# Designing a nanobody against 4a-hydroxytetrahydrobiopterin dehydratase

The target is 4a-hydroxytetrahydrobiopterin dehydratase from *Blepharisma stoltei*.

Target sequence: MQINQYGLSIIKMLRKFASQVSLNQLKELKSLLPSWSVSHDSSELRKTFYFNNSQEAWDFVETVGKIAAKNQCPPAWSLSHNSVAIKFPPESKQELTNGQVWLASFMDKAGAHIKQDESMAD

Starting nanobody, numbered sequentially along the chain: QVQLVESGGGLVQAGGSLRLSCAASGRTRRVFTMGWFRQAPGKEREIVGAIDRIYDSTYYADSVRGRVTISRDYAQNTVYLQMNSLKPEDTAVYYCAASSDYLFPDDIRLEEFDYWGQGTQVTVSS

Co-folded model of the target and the binder:
Amino acid sequence: MQINQYGLSIIKMLRKFASQVSLNQLKELKSLLPSWSVSHDSSELRKTFYFNNSQEAWDFVETVGKIAAKNQCPPAWSLSHNSVAIKFPPESKQELTNGQVWLASFMDKAGAHIKQDESMAD
Amino acid sequence: QVQLVESGGGLVQAGGSLRLSCAASGRTRRVFTMGWFRQAPGKEREIVGAIDRIYDSTYYADSVRGRVTISRDYAQNTVYLQMNSLKPEDTAVYYCAASSDYLFPDDIRLEEFDYWGQGTQVTVSS
Repeated sequence: MQINQYGLSIIKMLRKFASQVSLNQLKELKSLLPSWSVSHDSSELRKTFYFNNSQEAWDFVETVGKIAAKNQCPPAWSLSHNSVAIKFPPESKQELTNGQVWLASFMDKAGAHIKQDESMAD
Repeated sequence: QVQLVESGGGLVQAGGSLRLSCAASGRTRRVFTMGWFRQAPGKEREIVGAIDRIYDSTYYADSVRGRVTISRDYAQNTVYLQMNSLKPEDTAVYYCAASSDYLFPDDIRLEEFDYWGQGTQVTVSS
């Protein structure tokens, strides 16, 4: 899985993101995304992110939402108080794309980044 | 709500090296990309390089590629610009900048950065 490779143009990244996850990559999904729930047939990824407060949850949604929109790989998601529930692909019978797997990995790191900044007061 | 303070500028002879520092403070949880820009007298401000705070992936402008390295200190919210083999053409005010967006290389340009430091002067003598 290629994540934020230096030098890649937006056009090349969109082509890679739209492509379907290969069969070999499907077999490795749990290893690639150990904190995510992978469905029995490896067709869906689900995770709920829990934040310390609603502001962190909003920051997460805004940051991730901009990336998802720009790269055309949006999840199905819902924000509830201080949690954000995520599902890929967004609709049933769609197939997982490389962009969706990439965004799931990005979400893990972005969520950790947002929560680590909690020790700095405004 | 994010403050950026550069340090480390000064006078150096051609062929020399300098390391600039940029300390970020305030609401840094929303800062996903940091960068260095420079502005020579009479010229437009231009990108030197950038680093993302998720993967530490770096971008360098062609004019400095191979001569600069950007790194960061996770614990202190500090980004560094190590400049080597300096040329008189590198003389400029160097600015630290930060973006609330995660920026891919094609998006790294002046208007994508929300926060700026005051700048630090680097002068390279011949």

All structures and outcomes here are computed predictions, and none has been checked in the lab.

## 1. Position 26

Problem: What does mutating the binder's glycine 26 to tyrosine do in CDR1?

Solution: Predicted binding is essentially unchanged, so the starting design remains the parent. Gly26 has no stable partner, while Tyr26 rests against target Ser119 and forms a backbone hydrogen bond with it. This peripheral contact seems to add little.

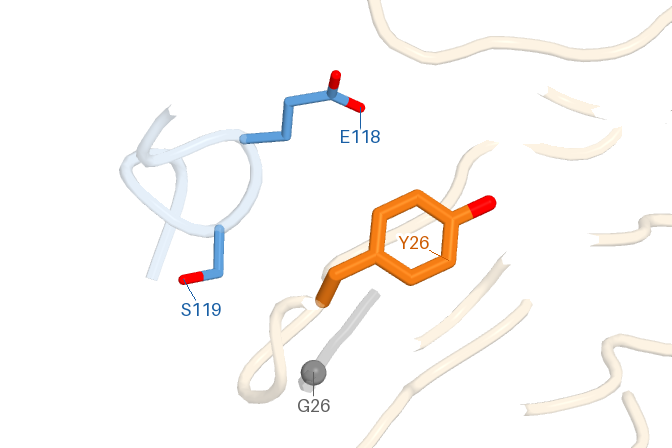
Glycine 26 to tyrosine near target Glu118 and Ser119, with the old residue gray, the new one orange and the target's residues blue. Throughout, dashed lines are the polar contacts of just the one model drawn; a bond that most other predictions lack is treated as absent in the text.

## 2. Positions 32, 101 and 102

Problem: How does the binder fare with phenylalanine 32 to aspartate, aspartate 101 to glutamate and tyrosine 102 to phenylalanine?

Solution: The variant scores far below the parent and cannot be placed reliably on the target. In the parent, CDR1's Phe32 lies against target Thr63, Ala110, His113 and Ile114. In CDR3, Asp101 pairs with target Lys66, and Tyr102 meets target Ile67 and Phe106. Burying a charge at position 32 is plausibly costly, but the mutations cannot be separated.

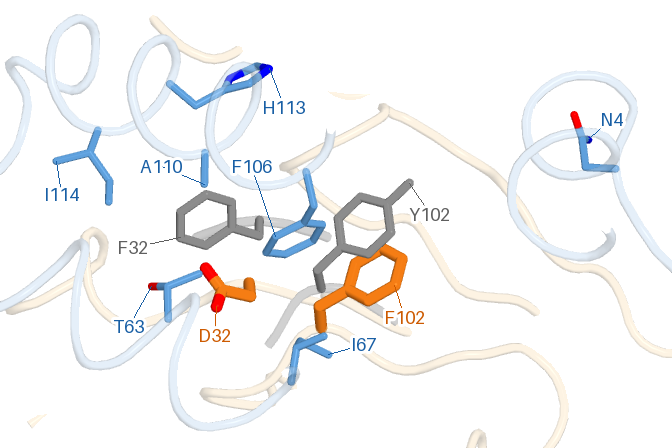
Tyrosine 102 to phenylalanine and phenylalanine 32 to aspartate, with target Thr63, Ile67, Phe106 and His113.

## 3. Positions 55, 102 and 104

Problem: What follows from tyrosine 55 to leucine in CDR2, plus tyrosine 102 to histidine and phenylalanine 104 to tyrosine in CDR3?

Solution: Predicted binding is sharply reduced, and no dependable pose emerges. The parent's rings cover a largely hydrophobic surface: Tyr55 on target Phe106 and Lys109, Tyr102 on target Ile67 and Phe106, and Phe104 on target Met13 and Trp102. Changing their shapes and polarity together may spoil that fit.

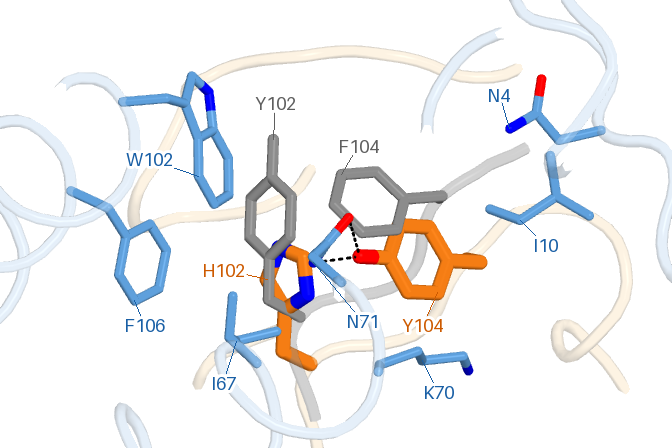
Phenylalanine 104 to tyrosine and tyrosine 102 to histidine, with target Ile67, Trp102 and Phe106.

## 4. Positions 29, 100 and 106

Problem: What about arginine 29 to asparagine in CDR1, with serine 100 to leucine and aspartate 106 to tyrosine in CDR3?

Solution: Predicted binding is improved, and this variant becomes the parent. Asn29 keeps the backbone hydrogen bond to target His113, adds a bond to the backbone of Ile114, and reaches Gln116 and Glu118. Leu100 only grazes target Thr63, where serine had no lasting contact.

Tyr106 trades aspartate's hydrogen bond to the target's Ile10 backbone for one to Asn71, and lies against Tyr6, Ile10, Met13 and Lys70. A ring with a polar tip suits this mixed patch, though no single mutation can take the credit.

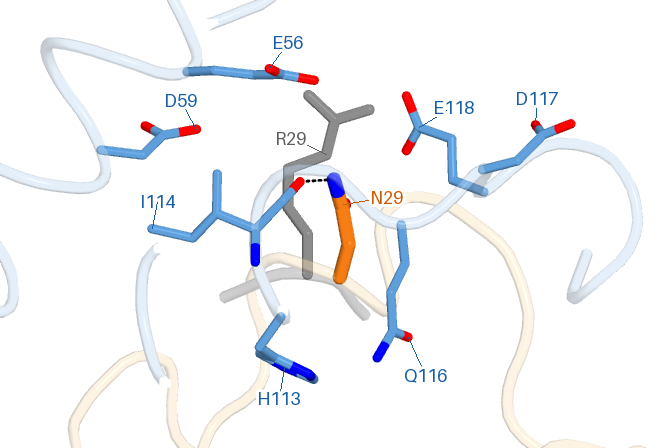
Arginine 29 to asparagine, with target His113, Ile114, Gln116 and Glu118.

## 5. Positions 26, 27 and 104

Problem: How does this parent respond to glycine 26 to histidine, arginine 27 to asparagine and phenylalanine 104 to tryptophan?

Solution: The variant is expected to be a much weaker binder. Position 26 merely swaps a faint contact with target Glu118 for one with Asp122. Asn27 loses arginine's salt bridge to target Asp59, and Trp104 gives up phenylalanine's contacts with target Met13, Asn71 and Trp102. Binder Asp107 also stops packing against target Lys70. Both the lost charge and the bulkier ring could contribute.

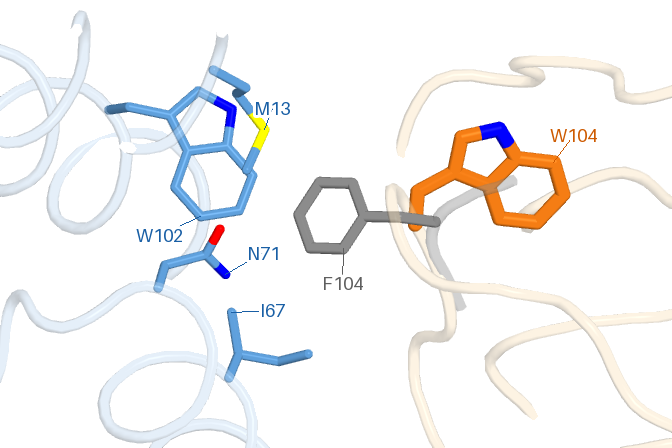
Phenylalanine 104 to tryptophan, with target Met13, Ile67, Asn71 and Trp102.

## 6. Position 53

Problem: What is the effect of arginine 53 to leucine in CDR2?

Solution: The variant scores above the parent and replaces it. Arg53 leans on target His113, whereas Leu53 hardly reaches it, so contacts do not explain the gain. Removing a flexible, charged side chain from the interface's edge may help.

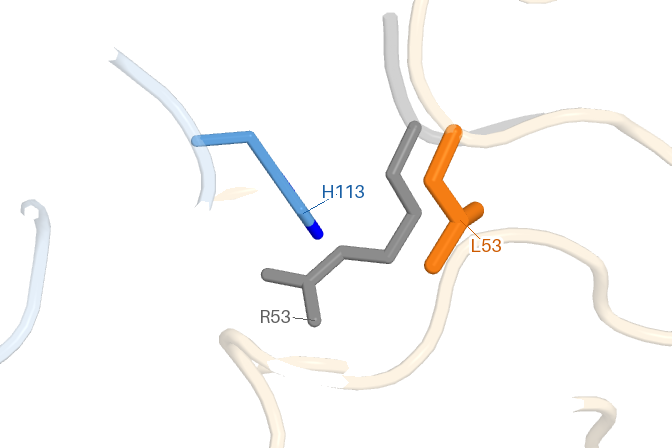
Arginine 53 to leucine, with target His113.

## 7. Positions 32, 104 and 106

Problem: What happens with phenylalanine 32 to tyrosine, phenylalanine 104 to isoleucine and tyrosine 106 to tryptophan in the binder?

Solution: Predicted binding is greatly reduced, and the nanobody shifts. Tyr32 loses phenylalanine's contacts with target Phe106 and Ala110. Ile104 only brushes target Met13, while Phe104 also reached Ile67, Asn71 and Trp102. Trp106 still covers target Ile10 and Met13 but lacks the hydrogen bond to Asn71. Staying aromatic or hydrophobic is apparently not enough to preserve the fit.

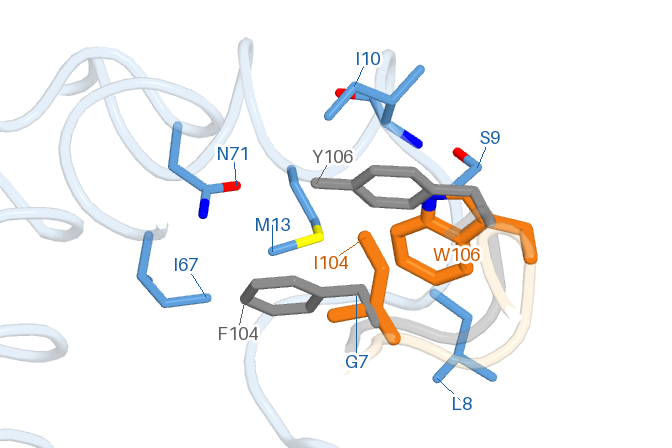
Tyrosine 106 to tryptophan and phenylalanine 104 to isoleucine, with target Ser9, Ile10, Met13 and Asn71.

## 8. Positions 27, 102 and 105

Problem: Where do arginine 27 to histidine, tyrosine 102 to valine and proline 105 to histidine leave the binder?

Solution: It scores far below the parent. His27 drops the salt bridge to target Asp59, and the smaller Val102 keeps target Phe106 but loses Ile67. His105 meets target Asn4 and Gln5 instead of Tyr6. Binder Tyr106 also loses its hydrogen bond to target Asn71, suggesting that the combined disturbance spreads along CDR3.

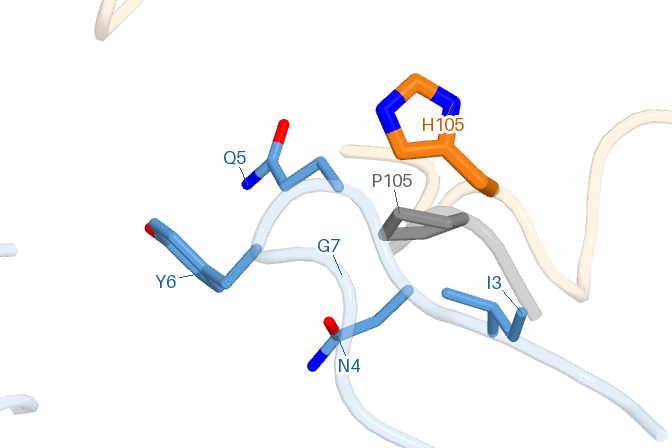
Proline 105 to histidine, with target Asn4, Gln5 and Tyr6.

## 9. Position 102

Problem: What does the binder's tyrosine 102 to phenylalanine mutation do alone?

Solution: The variant scores about level with the parent, which is retained. Either ring contacts target Ile67 and Phe106, so the hydroxyl looks dispensable. The pose moves, with binder Pro105 gaining target Met13 as binder Phe104 loses several contacts. Variant 2's decline therefore probably involves its other mutations.

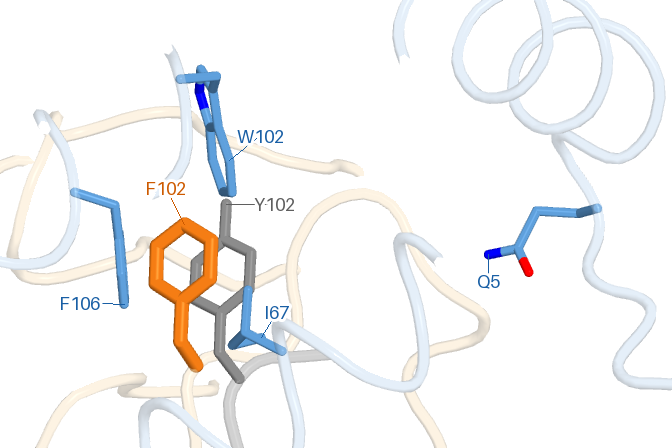
Tyrosine 102 to phenylalanine, with target Ile67, Trp102 and Phe106.

## 10. Position 105

Problem: How does proline 105 to aspartate play out in CDR3?

Solution: Predicted binding is reduced. Asp105 forms a salt bridge with target Arg15 in place of proline's contact with Tyr6. The pose changes too: binder Tyr59 leaves target Tyr6, and binder Phe104 leaves target Met13 and Ile67. Proline's rigid, nonpolar ring may be worth more here than a new charge pair.

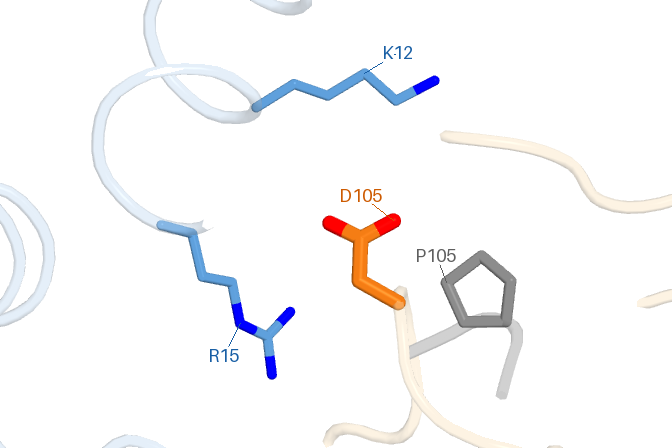
Proline 105 to aspartate near target Lys12 and Arg15, with the old binder overlaid on the new pose.

## 11. Positions 59, 104 and 107

Problem: What comes of tyrosine 59 to histidine in CDR2, with phenylalanine 104 to tyrosine and aspartate 107 to tyrosine in CDR3?

Solution: This variant is expected to be a weaker binder. In an altered pose, His59 loses target Tyr6, and Tyr104 keeps only Met13 among phenylalanine's target partners. Tyr107 exchanges a salt bridge with target Lys70 for contact with Tyr6. Which change matters most is unresolved.

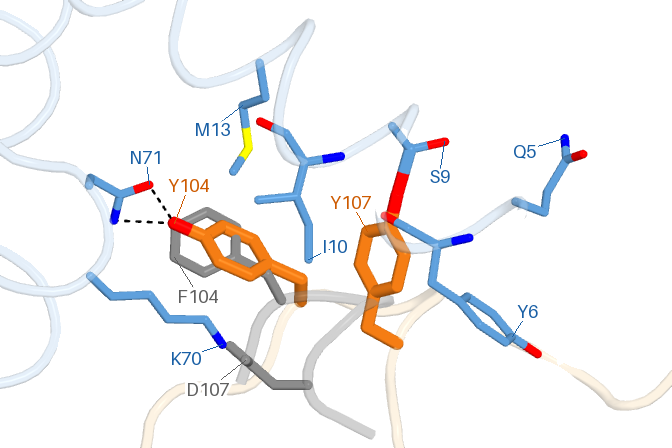
Phenylalanine 104 to tyrosine and aspartate 107 to tyrosine, with target Tyr6, Met13 and Lys70.

## 12. Position 102

Problem: What if the binder's mutation is tyrosine 102 to lysine?

Solution: Predicted binding is steeply reduced. Lys102 finds no stable partner, whereas tyrosine covered target Ile67 and Phe106. The nanobody repositions, and its Asn29 loses the hydrogen bonds to target His113 and Ile114. Since phenylalanine is tolerated, this hydrophobic patch appears to favor a ring over a charged chain.

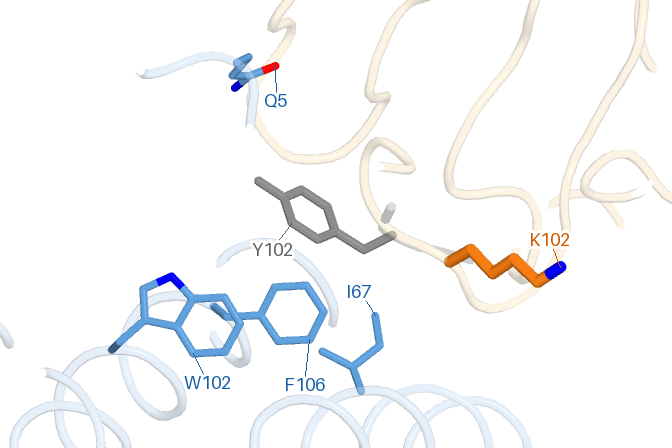
Tyrosine 102 to lysine, with target Ile67, Trp102 and Phe106.

## 13. Position 32

Problem: How does phenylalanine 32 to histidine in CDR1 compare with the parent?

Solution: It scores far below the parent. His32 gains a hydrogen bond to target Thr63 and keeps Ile114, but loses Phe106, Ala110 and His113 as the binder moves. A smaller, polar ring seems a poor substitute for broad nonpolar packing, consistent with the variants carrying aspartate or tyrosine here.

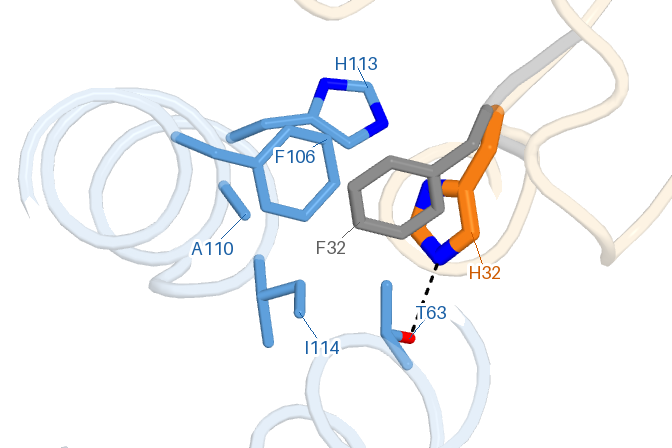
Phenylalanine 32 to histidine, with target Thr63, Phe106, Ala110, His113 and Ile114.

## 14. Position 107

Problem: What does aspartate 107 to leucine do in CDR3?

Solution: The variant is expected to be a stronger binder and becomes the parent. The salt bridge to target Lys70 disappears, and Leu107 makes no lasting contact itself. However, binder Pro105 now rests on target Ile10 and Met13, and binder Tyr106 adds a hydrogen bond to the target's Lys70 backbone.

The gain may come from this resettling of the loop, even though binder Tyr59 and Phe104 lose contacts. It also suggests that losing the salt bridge does not by itself explain variant 11.

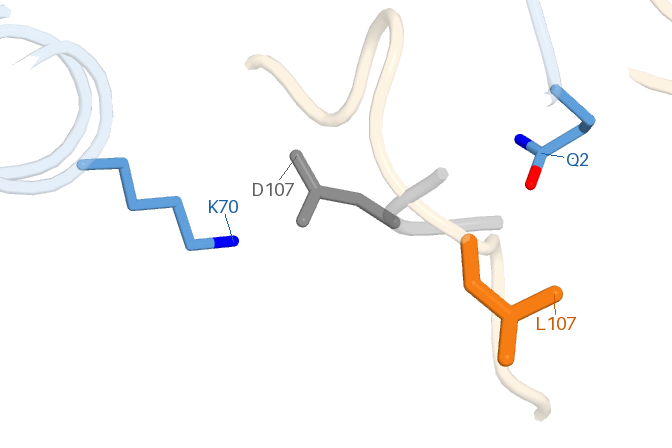
Aspartate 107 to leucine, with target Gln2 and Lys70.

## 15. Positions 30, 54 and 106

Problem: What results from arginine 30 to leucine, isoleucine 54 to valine and tyrosine 106 to aspartate, one in each CDR?

Solution: Predicted binding is heavily reduced. Leu30 cannot reproduce arginine's salt bridges to target Asp59 and Glu62 or its hydrogen bond to Thr63. The shorter Val54 loses target His113. Asp106 only skims target Ser9, abandoning tyrosine's contacts with Ile10, Met13, Ile67, Lys70 and Asn71. The pose shifts, and any of these losses could matter.

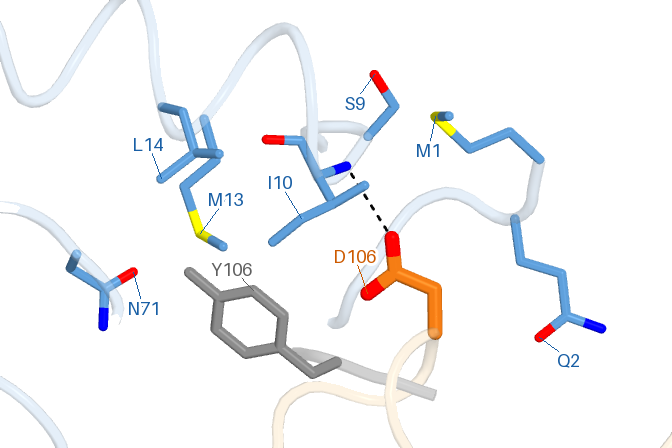
Tyrosine 106 to aspartate, with target Ser9, Ile10, Met13 and Asn71.

## 16. Position 53

Problem: What happens with leucine 53 to isoleucine in CDR2?

Solution: Predicted binding is about unchanged, and the parent stays. Both side chains make only glancing contact with target His113, although binder Thr28 gains a backbone hydrogen bond to it. The branching of this side chain seems unimportant.

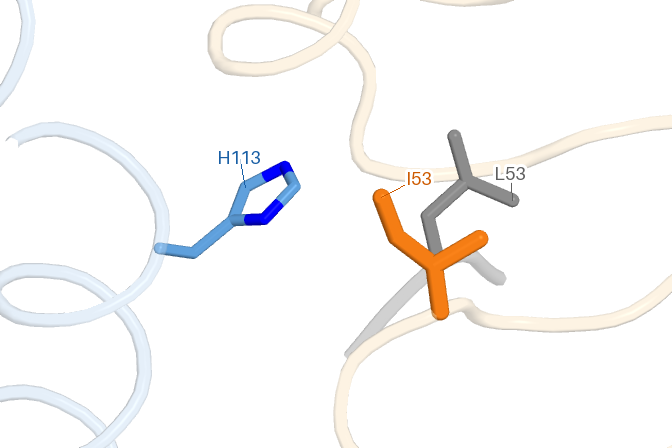
Leucine 53 to isoleucine, with target His113.

## What this target wants from a binder

The best design is variant 14, which scores far above the starting nanobody. It carries arginine 29 to asparagine, arginine 53 to leucine, serine 100 to leucine, aspartate 106 to tyrosine and aspartate 107 to leucine.

Final sequence: QVQLVESGGGLVQAGGSLRLSCAASGRTNRVFTMGWFRQAPGKEREIVGAIDLIYDSTYYADSVRGRVTISRDYAQNTVYLQMNSLKPEDTAVYYCAASLDYLFPYLIRLEEFDYWGQGTQVTVSS

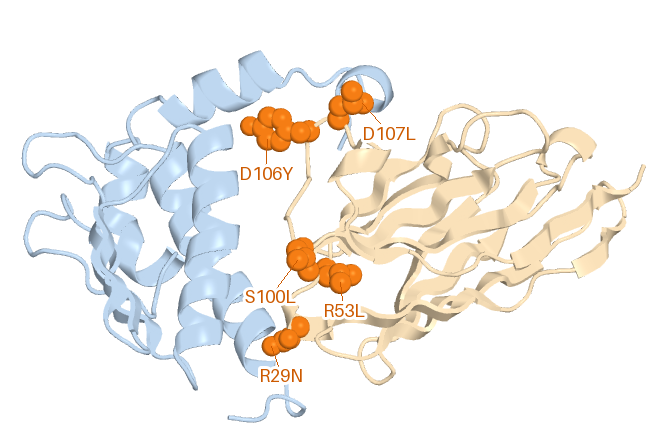
The final complex, with the target pale blue, the binder pale orange and side chains that differ from the start as orange spheres.

The predictions favor aromatic rings against the target's helices. The clearest cases are phenylalanine at binder position 32 and either tyrosine or phenylalanine at 102, both touching target Phe106. Proline is preferred over aspartate at 105. At 53 and 107, which make little or no contact in the best design, leucine scores above the original charged residues.

Other preferences rest on contacts and combined mutations, so they are less certain. Binder Tyr106 offers a ring to target Ile10 and Met13 and hydrogen bonds to Lys70 and Asn71. Binder Ile54 and Tyr55 cover target Phe106 and Lys109. Around this core, binder Arg27 and Arg30 complement the target's acidic Asp59 and Glu62 patch, binder Asp101 pairs with target Lys66, and binder Asn29 and Val31 hydrogen bond to the target's His113 and Ile114 segment. Every variant replacing binder Phe104 scores below its parent, but none isolates it, and it is not a main contact in the best design.

The predictions argue against polar replacements at 32, a charge in place of the ring at 102, and trading established packing for an isolated hydrogen bond or salt bridge.